The binder covers a surface of a bacterial DUF2283 domain-containing protein built from β-strands and their connecting loops, where aromatic and aliphatic side chains lie among many acidic ones. The binder is a nanobody, and numbering is sequential along each chain. All structures and binding effects described here are predictions, and none has been measured.

Target sequence: MNVRYDKEGDILYILSSEGPVKDTVEVGEDVFLEIGENNEIVGIEIWQARKNVFIELIRYIEDIKNSVEHKIAG

Starting nanobody: QVQLVESGGGLVQVGGSLRLSCVVSGSIENILIQGWYRQAPGKRREMVADIYSSDSTTYAGSVKGRFTISRDNAKKTSYLQMNNVKPEDTGVYYCRLKDKGMYWGQGTQVTVSS

Predicted starting complex, target first:
């Protein structure tokens, strides 16, 4: 599985295989599935990734960082 | 280094036609999707048309029957033929190419006037 971030489009792209794509299906606002020839999921696009993904991820990373700093200091 | 360069944008009257071109430079071995997207002022970027490696196509409902995506693999170029344009087609049009990564052009302005 390969994860890439397209900064210009603000899109997080998750690639599960490199097989051919035959269709793209919107499964939620800002979430798209890329469908392969055998109806398998080839990739996932999450648009507005800063809003939809990274804010929550950054909050989680800060919680881990604060927990580690407390443990090291203590 | 992969670059996408759009051309063909400009001013077009309602009901008119315009053809956009997107030329790809650089090394690309396995193109999965080539597409056209647009962004109107105050709106988010939206899909207009995709063409897949299988040559199947997907269009936004608002452009179906009016716009046609095509490509010439020998020239590394995709095209968006825009027919019977409407004021709501006004916006910046971006080409996109997807292989293992994702690449965007710089955009070309299309303005529909009456």

Each round modifies the best design so far, called the incumbent. Round 1 makes the CDR3 substitution G101Q, at a glycine that only grazes target R4. Predicted affinity is essentially unchanged, and the starting design stays. The glutamine also makes little contact with R4, although binder M102 gains packing against target E45.

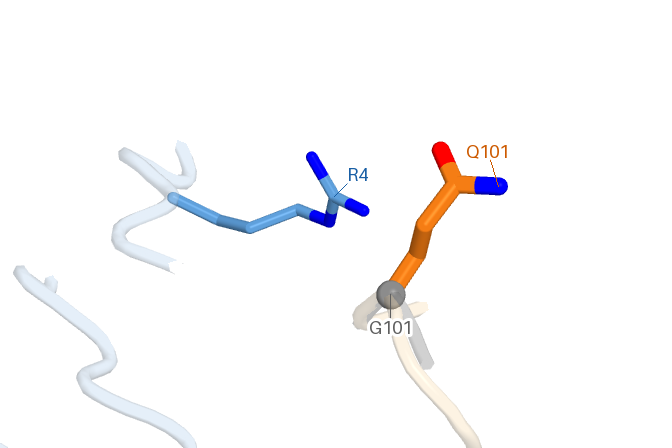
G101Q beside target R4, with the old side chain in gray, the new one in orange and target residues in blue. Here and below, any dashes link polar atoms that lie close in one sampled model; the text follows the consensus of the predictions, so the two can differ.

Round 2 tests L32R/Y52K/K98P. In CDR1, L32 brushes target Y13, E18, G19 and V21. In CDR2, Y52 lies against target V21, K22 and D23 and hydrogen-bonds to T24. In CDR3, K98 contacts target Y13 and forms salt bridges with E34 and E45. The calculation disfavors the combination. No reliable pose emerges, so neither the lost aromatic ring nor the new proline can be singled out.

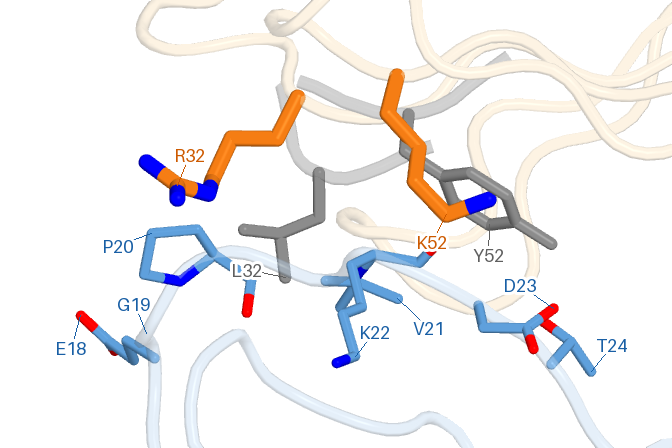
Y52K and L32R overlaid on the incumbent's pose, with target E18 through T24.

Round 3, R96P/K98L/K100V, replaces three basic CDR3 residues. R96 pairs with target E45, K98 with target E34 and E45, and K100 with target E18. The variant is expected to reduce affinity. Its placement is uncertain, but lost charge pairing and proline's backbone constraints are both possible causes.

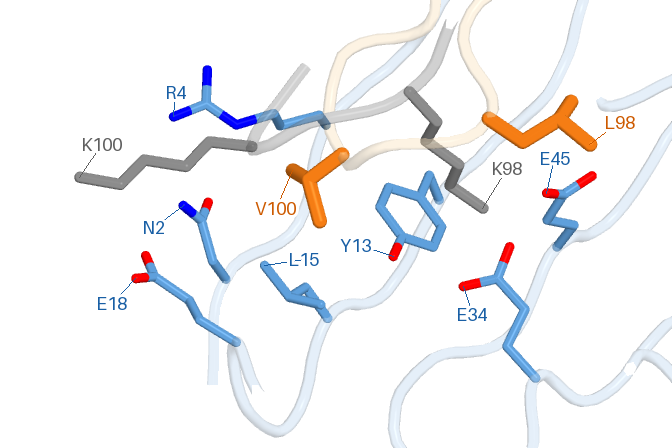
K98L and K100V overlaid on the incumbent's pose, near target Y13, E18, E34 and E45.

Round 4 takes K100Y alone, changing a lysine that pairs with target E18 and hydrogen-bonds through its backbone to target R4. The calculation is indifferent, and the incumbent stays. The tyrosine's contacts cannot be assigned with confidence, but the salt bridge seems dispensable in this background.

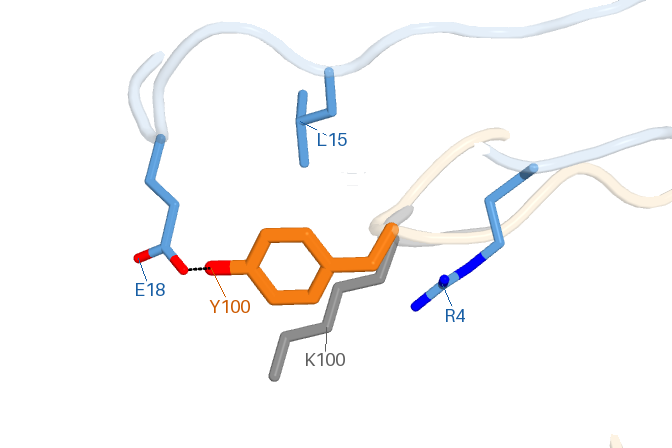
K100Y with target R4, L15 and E18.

In round 5, Y52R/T58K/K98L alters the tyrosine covering target V21 through T24, a CDR2 threonine hydrogen-bonded to target D23, and the lysine between target E34 and E45. Affinity is expected to fall. Without a dependable pose, the loss cannot be apportioned among the three.

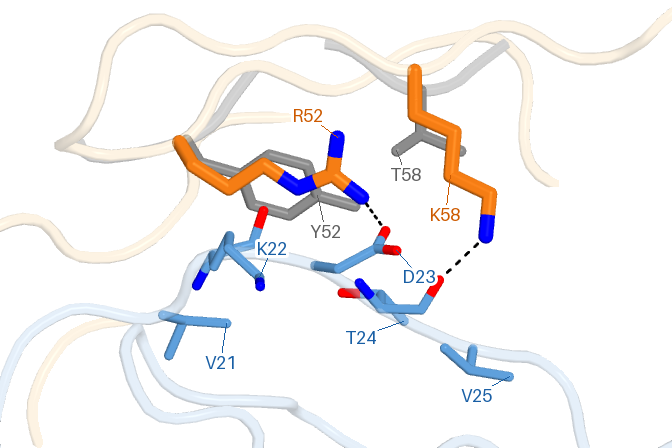
Y52R and T58K with target V21 through V25.

Round 6 introduces S54I in CDR2, where the serine scarcely reaches target V21, K22 and E37. The substitution is expected to enhance affinity and is carried forward. Isoleucine packs against target K22 and E37, probably using the hydrocarbon stems of these charged side chains. Binder N30 also gains a hydrogen bond to the target E18 backbone, while binder L32 and Y52 add packing against target V21 and T24, respectively.

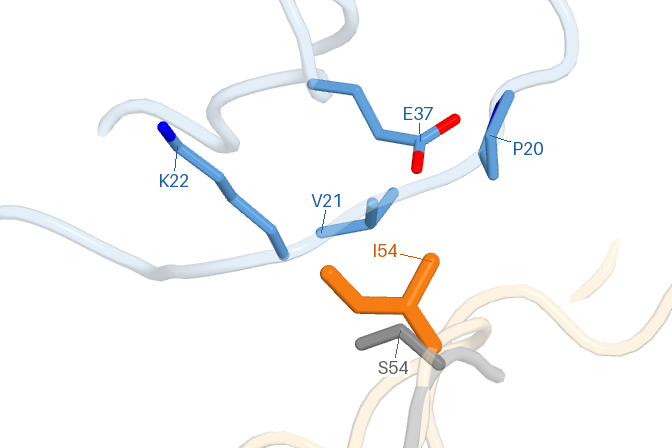
S54I with target P20, V21, K22 and E37.

Round 7 isolates Y52K. The tyrosine spans target V21 through T24, hydrogen-bonding to both the backbone and side chain of T24. The change is disfavored by the calculation. Lysine retains packing only with V21 and D23, and the bond from binder N30 to target E18 disappears. A flexible chain apparently cannot replace the broad ring and its hydroxyl, even beside an aspartate.

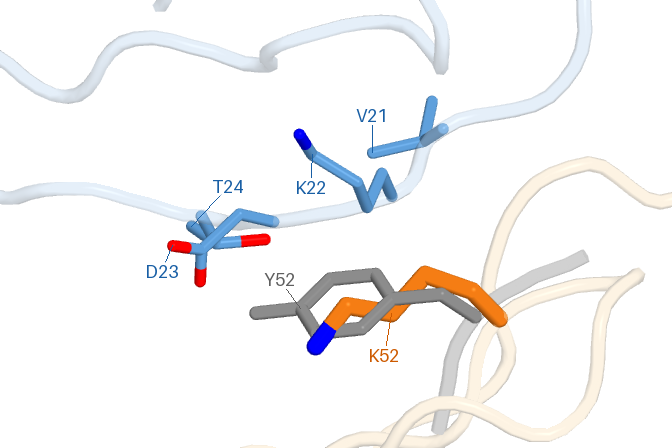
Y52K with target V21, K22, D23 and T24.

Round 8 examines S53G, at a CDR2 serine that rests on target P20 and hydrogen-bonds to the V21 backbone through both its main chain and its side chain. A large reduction in affinity is expected. The variant has no trustworthy pose, but glycine removes the hydroxyl and may loosen the backbone pairing.

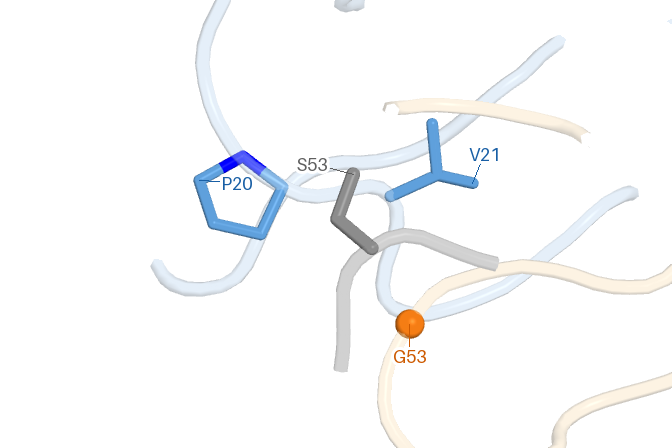
S53G with target P20 and V21.

Round 9 makes K98F, replacing the lysine that contacts target Y13 and forms salt bridges with E34 and E45. The calculation favors it, and it becomes the incumbent. Phenylalanine packs against target Y13, L15 and E45. Binder L32 now reaches target L15, and the binder M102 backbone bonds to target Y13. Covering this hydrophobic patch seems worth more than the salt bridges, perhaps because burying a charge carries a desolvation cost.

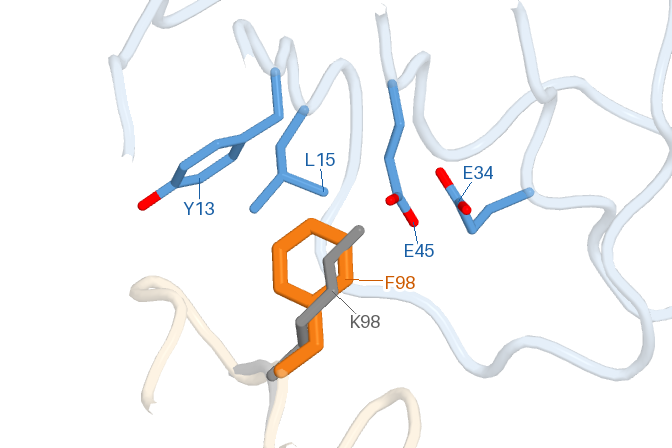
K98F with target Y13, L15, E34 and E45.

Round 10 combines R96N/K100Y/G101Q. R96 pairs with target E45, the K100 backbone bonds to target R4, and G101 skims target R4 and Y13. The set is strongly disfavored by the calculation. No pose is well defined, and the lost arginine salt bridge is only one candidate explanation.

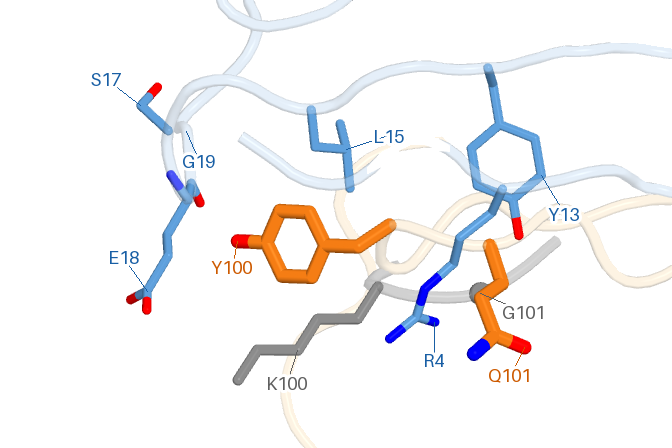
K100Y and G101Q overlaid on the incumbent's pose, near target R4, Y13, L15 and E18.

Round 11 returns to K100Y alone, now that the lysine's only clear contact is its backbone bond to target R4. This time the substitution is expected to reduce affinity sharply. The pose is unresolved, so contacts offer no explanation. The contrast with round 4 suggests that tolerance of tyrosine depends on the rest of the binder, which has since acquired I54 and F98.

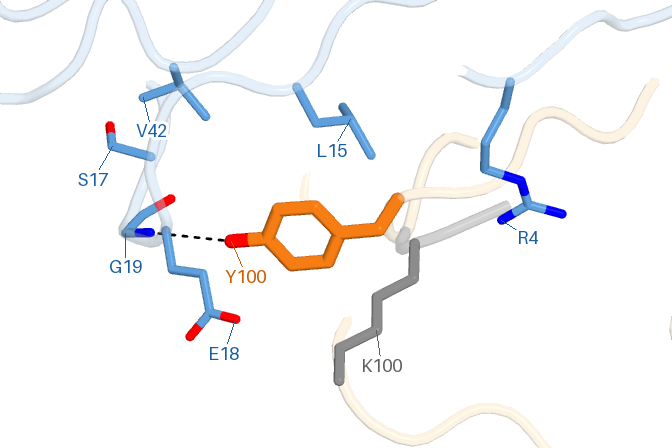
K100Y with target R4, L15, S17, E18, G19 and V42.

In round 12, F98K/D99E/K100Y changes the phenylalanine on target Y13, L15 and E45, an aspartate just within reach of target L15, and the lysine bonded to target R4. The calculation heavily disfavors the variant. It cannot be placed reliably, and because K100Y alone fares similarly, little can be inferred about the other two substitutions.

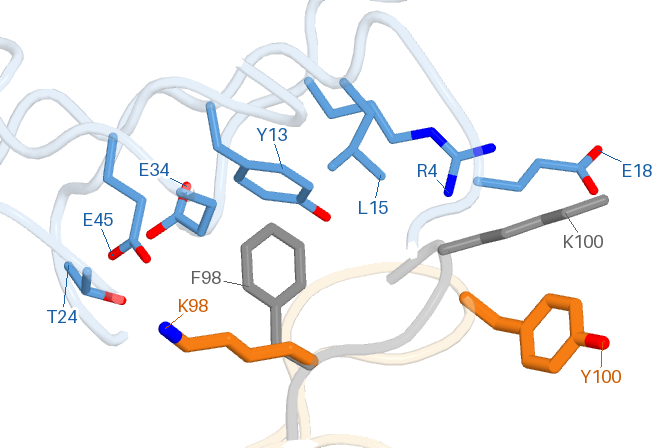
F98K and K100Y overlaid on the incumbent's pose, near target R4, Y13, L15, E34 and E45.

Round 13 applies Y52T to the ring lying along target V21 through T24. Predicted affinity drops steeply. No credible pose is available, but threonine is probably too short to cover this stretch, despite keeping a hydroxyl.

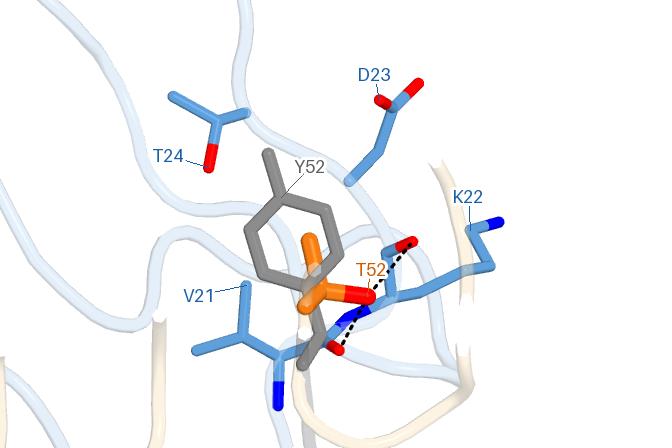
Y52T with target V21 through T24.

Round 14 tests S56T/F98V/G101Q. In CDR2, S56 hydrogen-bonds to the target K22 backbone. F98 sits on target Y13, L15 and E45, and G101 lightly contacts target R4 and Y13. The combination is expected to enhance affinity, and all three substitutions are kept. T56 preserves the hydrogen bond, V98 packs against target Y13 alone, and Q101 remains peripheral. The binder D99 backbone gains a bond to target Y13, while binder K100 and M102 lose their backbone bonds to the target. CDR3 may settle more comfortably, but no single substitution can be credited.

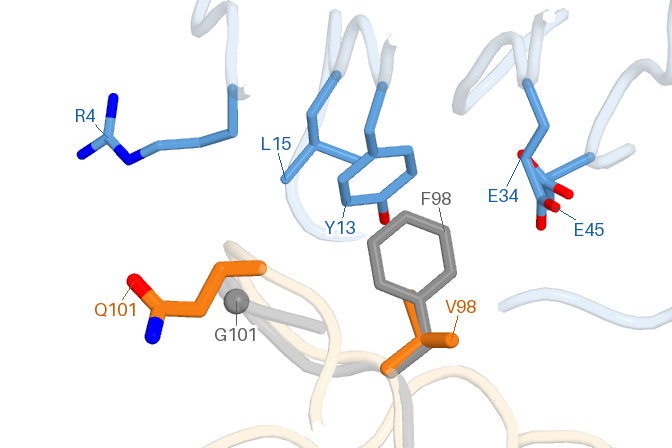
F98V and G101Q with target R4, Y13, L15, E34 and E45.

Round 15, V98K, puts the original lysine in place of the valine on target Y13. It is strongly disfavored by the calculation. The salt bridges to target E34 and E45 return, but binder L32 loses its packing against target L15. Together with round 9, this suggests that the site prefers a nonpolar residue despite the adjacent carboxylates.

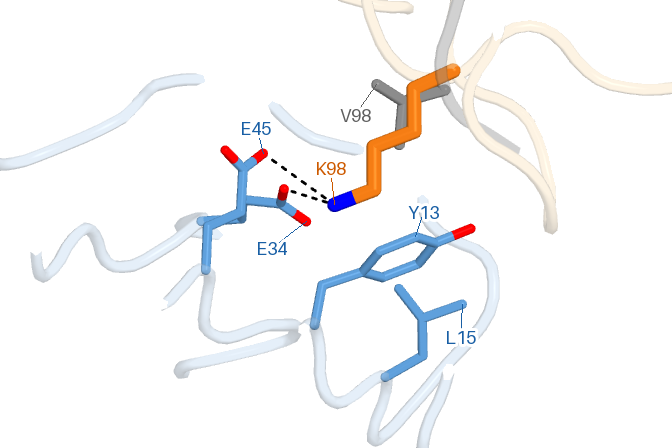
V98K with target Y13, L15, E34 and E45.

Round 16 makes V98G at the same contact with target Y13. This is expected to reduce affinity. Glycine hardly meets Y13, and binder Y52 loses a hydrogen bond to target T24. An absence of charge thus appears insufficient, and some hydrophobic bulk is probably needed too.

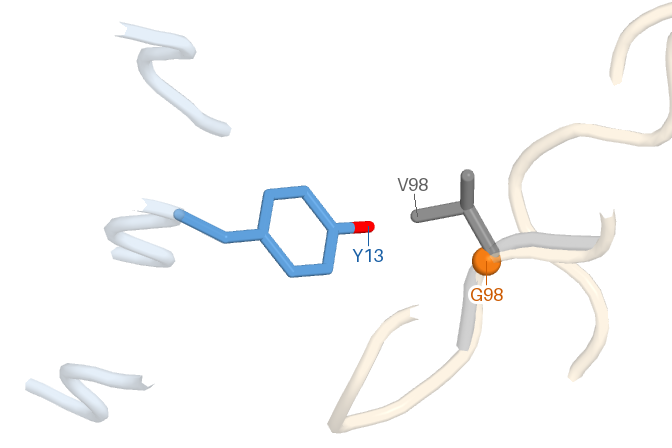
V98G with target Y13.

Round 17 tries Y52S, at the tyrosine that covers target V21 through T24 and bonds to T24. The expected reduction in affinity is large. Serine touches V21 and finds hydrogen bonds to the target V21 and K22 backbones, but leaves D23 and T24 uncovered. The new bonds apparently cannot offset the missing ring.

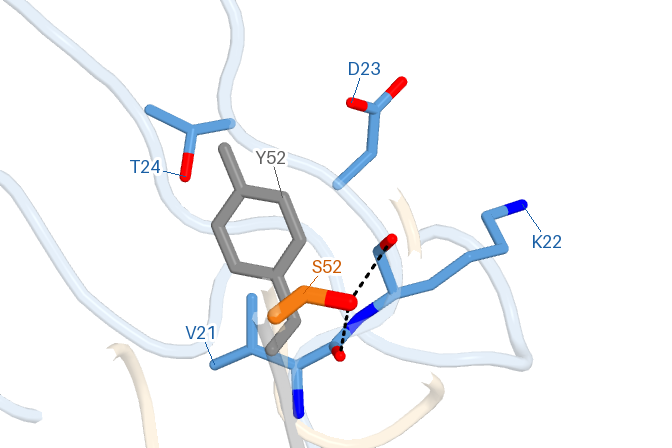
Y52S with target V21 through T24.

Round 18 introduces I33V in CDR1, where the isoleucine leans on target E34. Predicted affinity is about the same, and the incumbent is retained. Valine makes only glancing contact with target V21 and E34, suggesting that the extra methyl group contributes little.

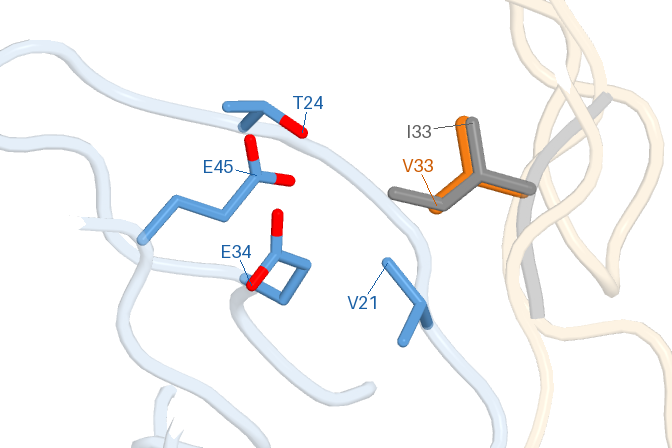
I33V with target V21, T24, E34 and E45.

Round 19 combines V98K/D99E/K100Y. V98 packs against target Y13, the D99 backbone bonds to that same tyrosine, and K100 lies loosely by target N2, R4, Y13 and L15. The calculation disfavors the set by a wide margin. K98 regains its salt bridges and Y100 reaches target L15, but E99 lacks the backbone bond and binder L32 loses its packing against L15. Given round 15, the lysine alone could account for the result.

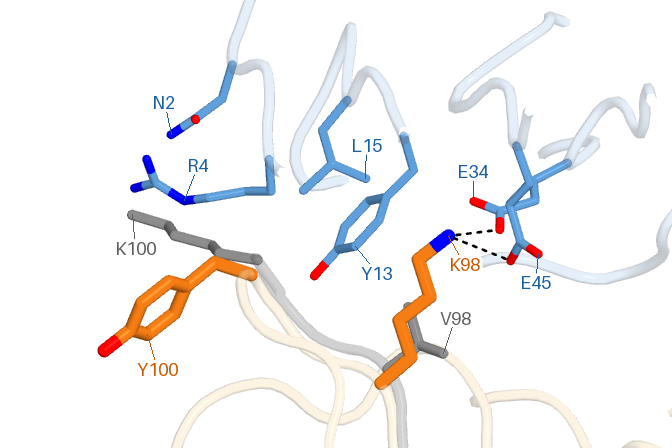
K100Y and V98K with target N2, R4, Y13, L15, E34 and E45.

The best design overall is that of round 14, which carries S54I/S56T/K98V/G101Q. The calculation strongly favors it over the starting nanobody, although confidence in its predicted interface is only moderate.

Final nanobody: QVQLVESGGGLVQVGGSLRLSCVVSGSIENILIQGWYRQAPGKRREMVADIYSIDTTTYAGSVKGRFTISRDNAKKTSYLQMNNVKPEDTGVYYCRLVDKQMYWGQGTQVTVSS

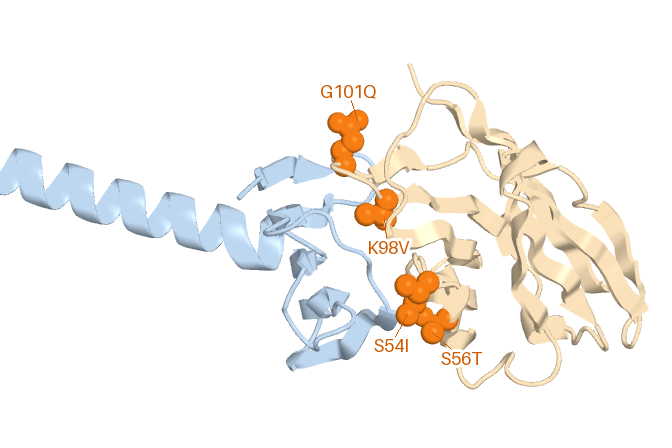
The final complex, with the target in pale blue, the binder in pale orange and side chains that differ from the start as orange spheres.

The predictions favor a binder that engages two main patches. Along target P20 through T24, they favor tyrosine at binder position 52 for broad packing and hydrogen bonding, serine at 53 for bonds to the target backbone, and isoleucine at 54 against target K22 and E37. Either serine or threonine at 56 bonds to the target backbone. Over target Y13 and L15, they favor a hydrophobic side chain such as valine or phenylalanine at binder position 98, supported by binder L32 and M102.

Around these patches, the modelled complex pairs binder R44, R45 and R96 with target D30, E8 and E45, respectively, and sets binder Y37 against target W47 and binder W104 against target D6 and E8. None of these binder residues is tested alone. The predictions argue against small or basic residues at position 52, glycine at 53, lysine or glycine at 98, and tyrosine at 100 in the background carrying I54 and F98. Although the surface is acidic, they favor nonpolar packing over additional salt bridges beside target Y13.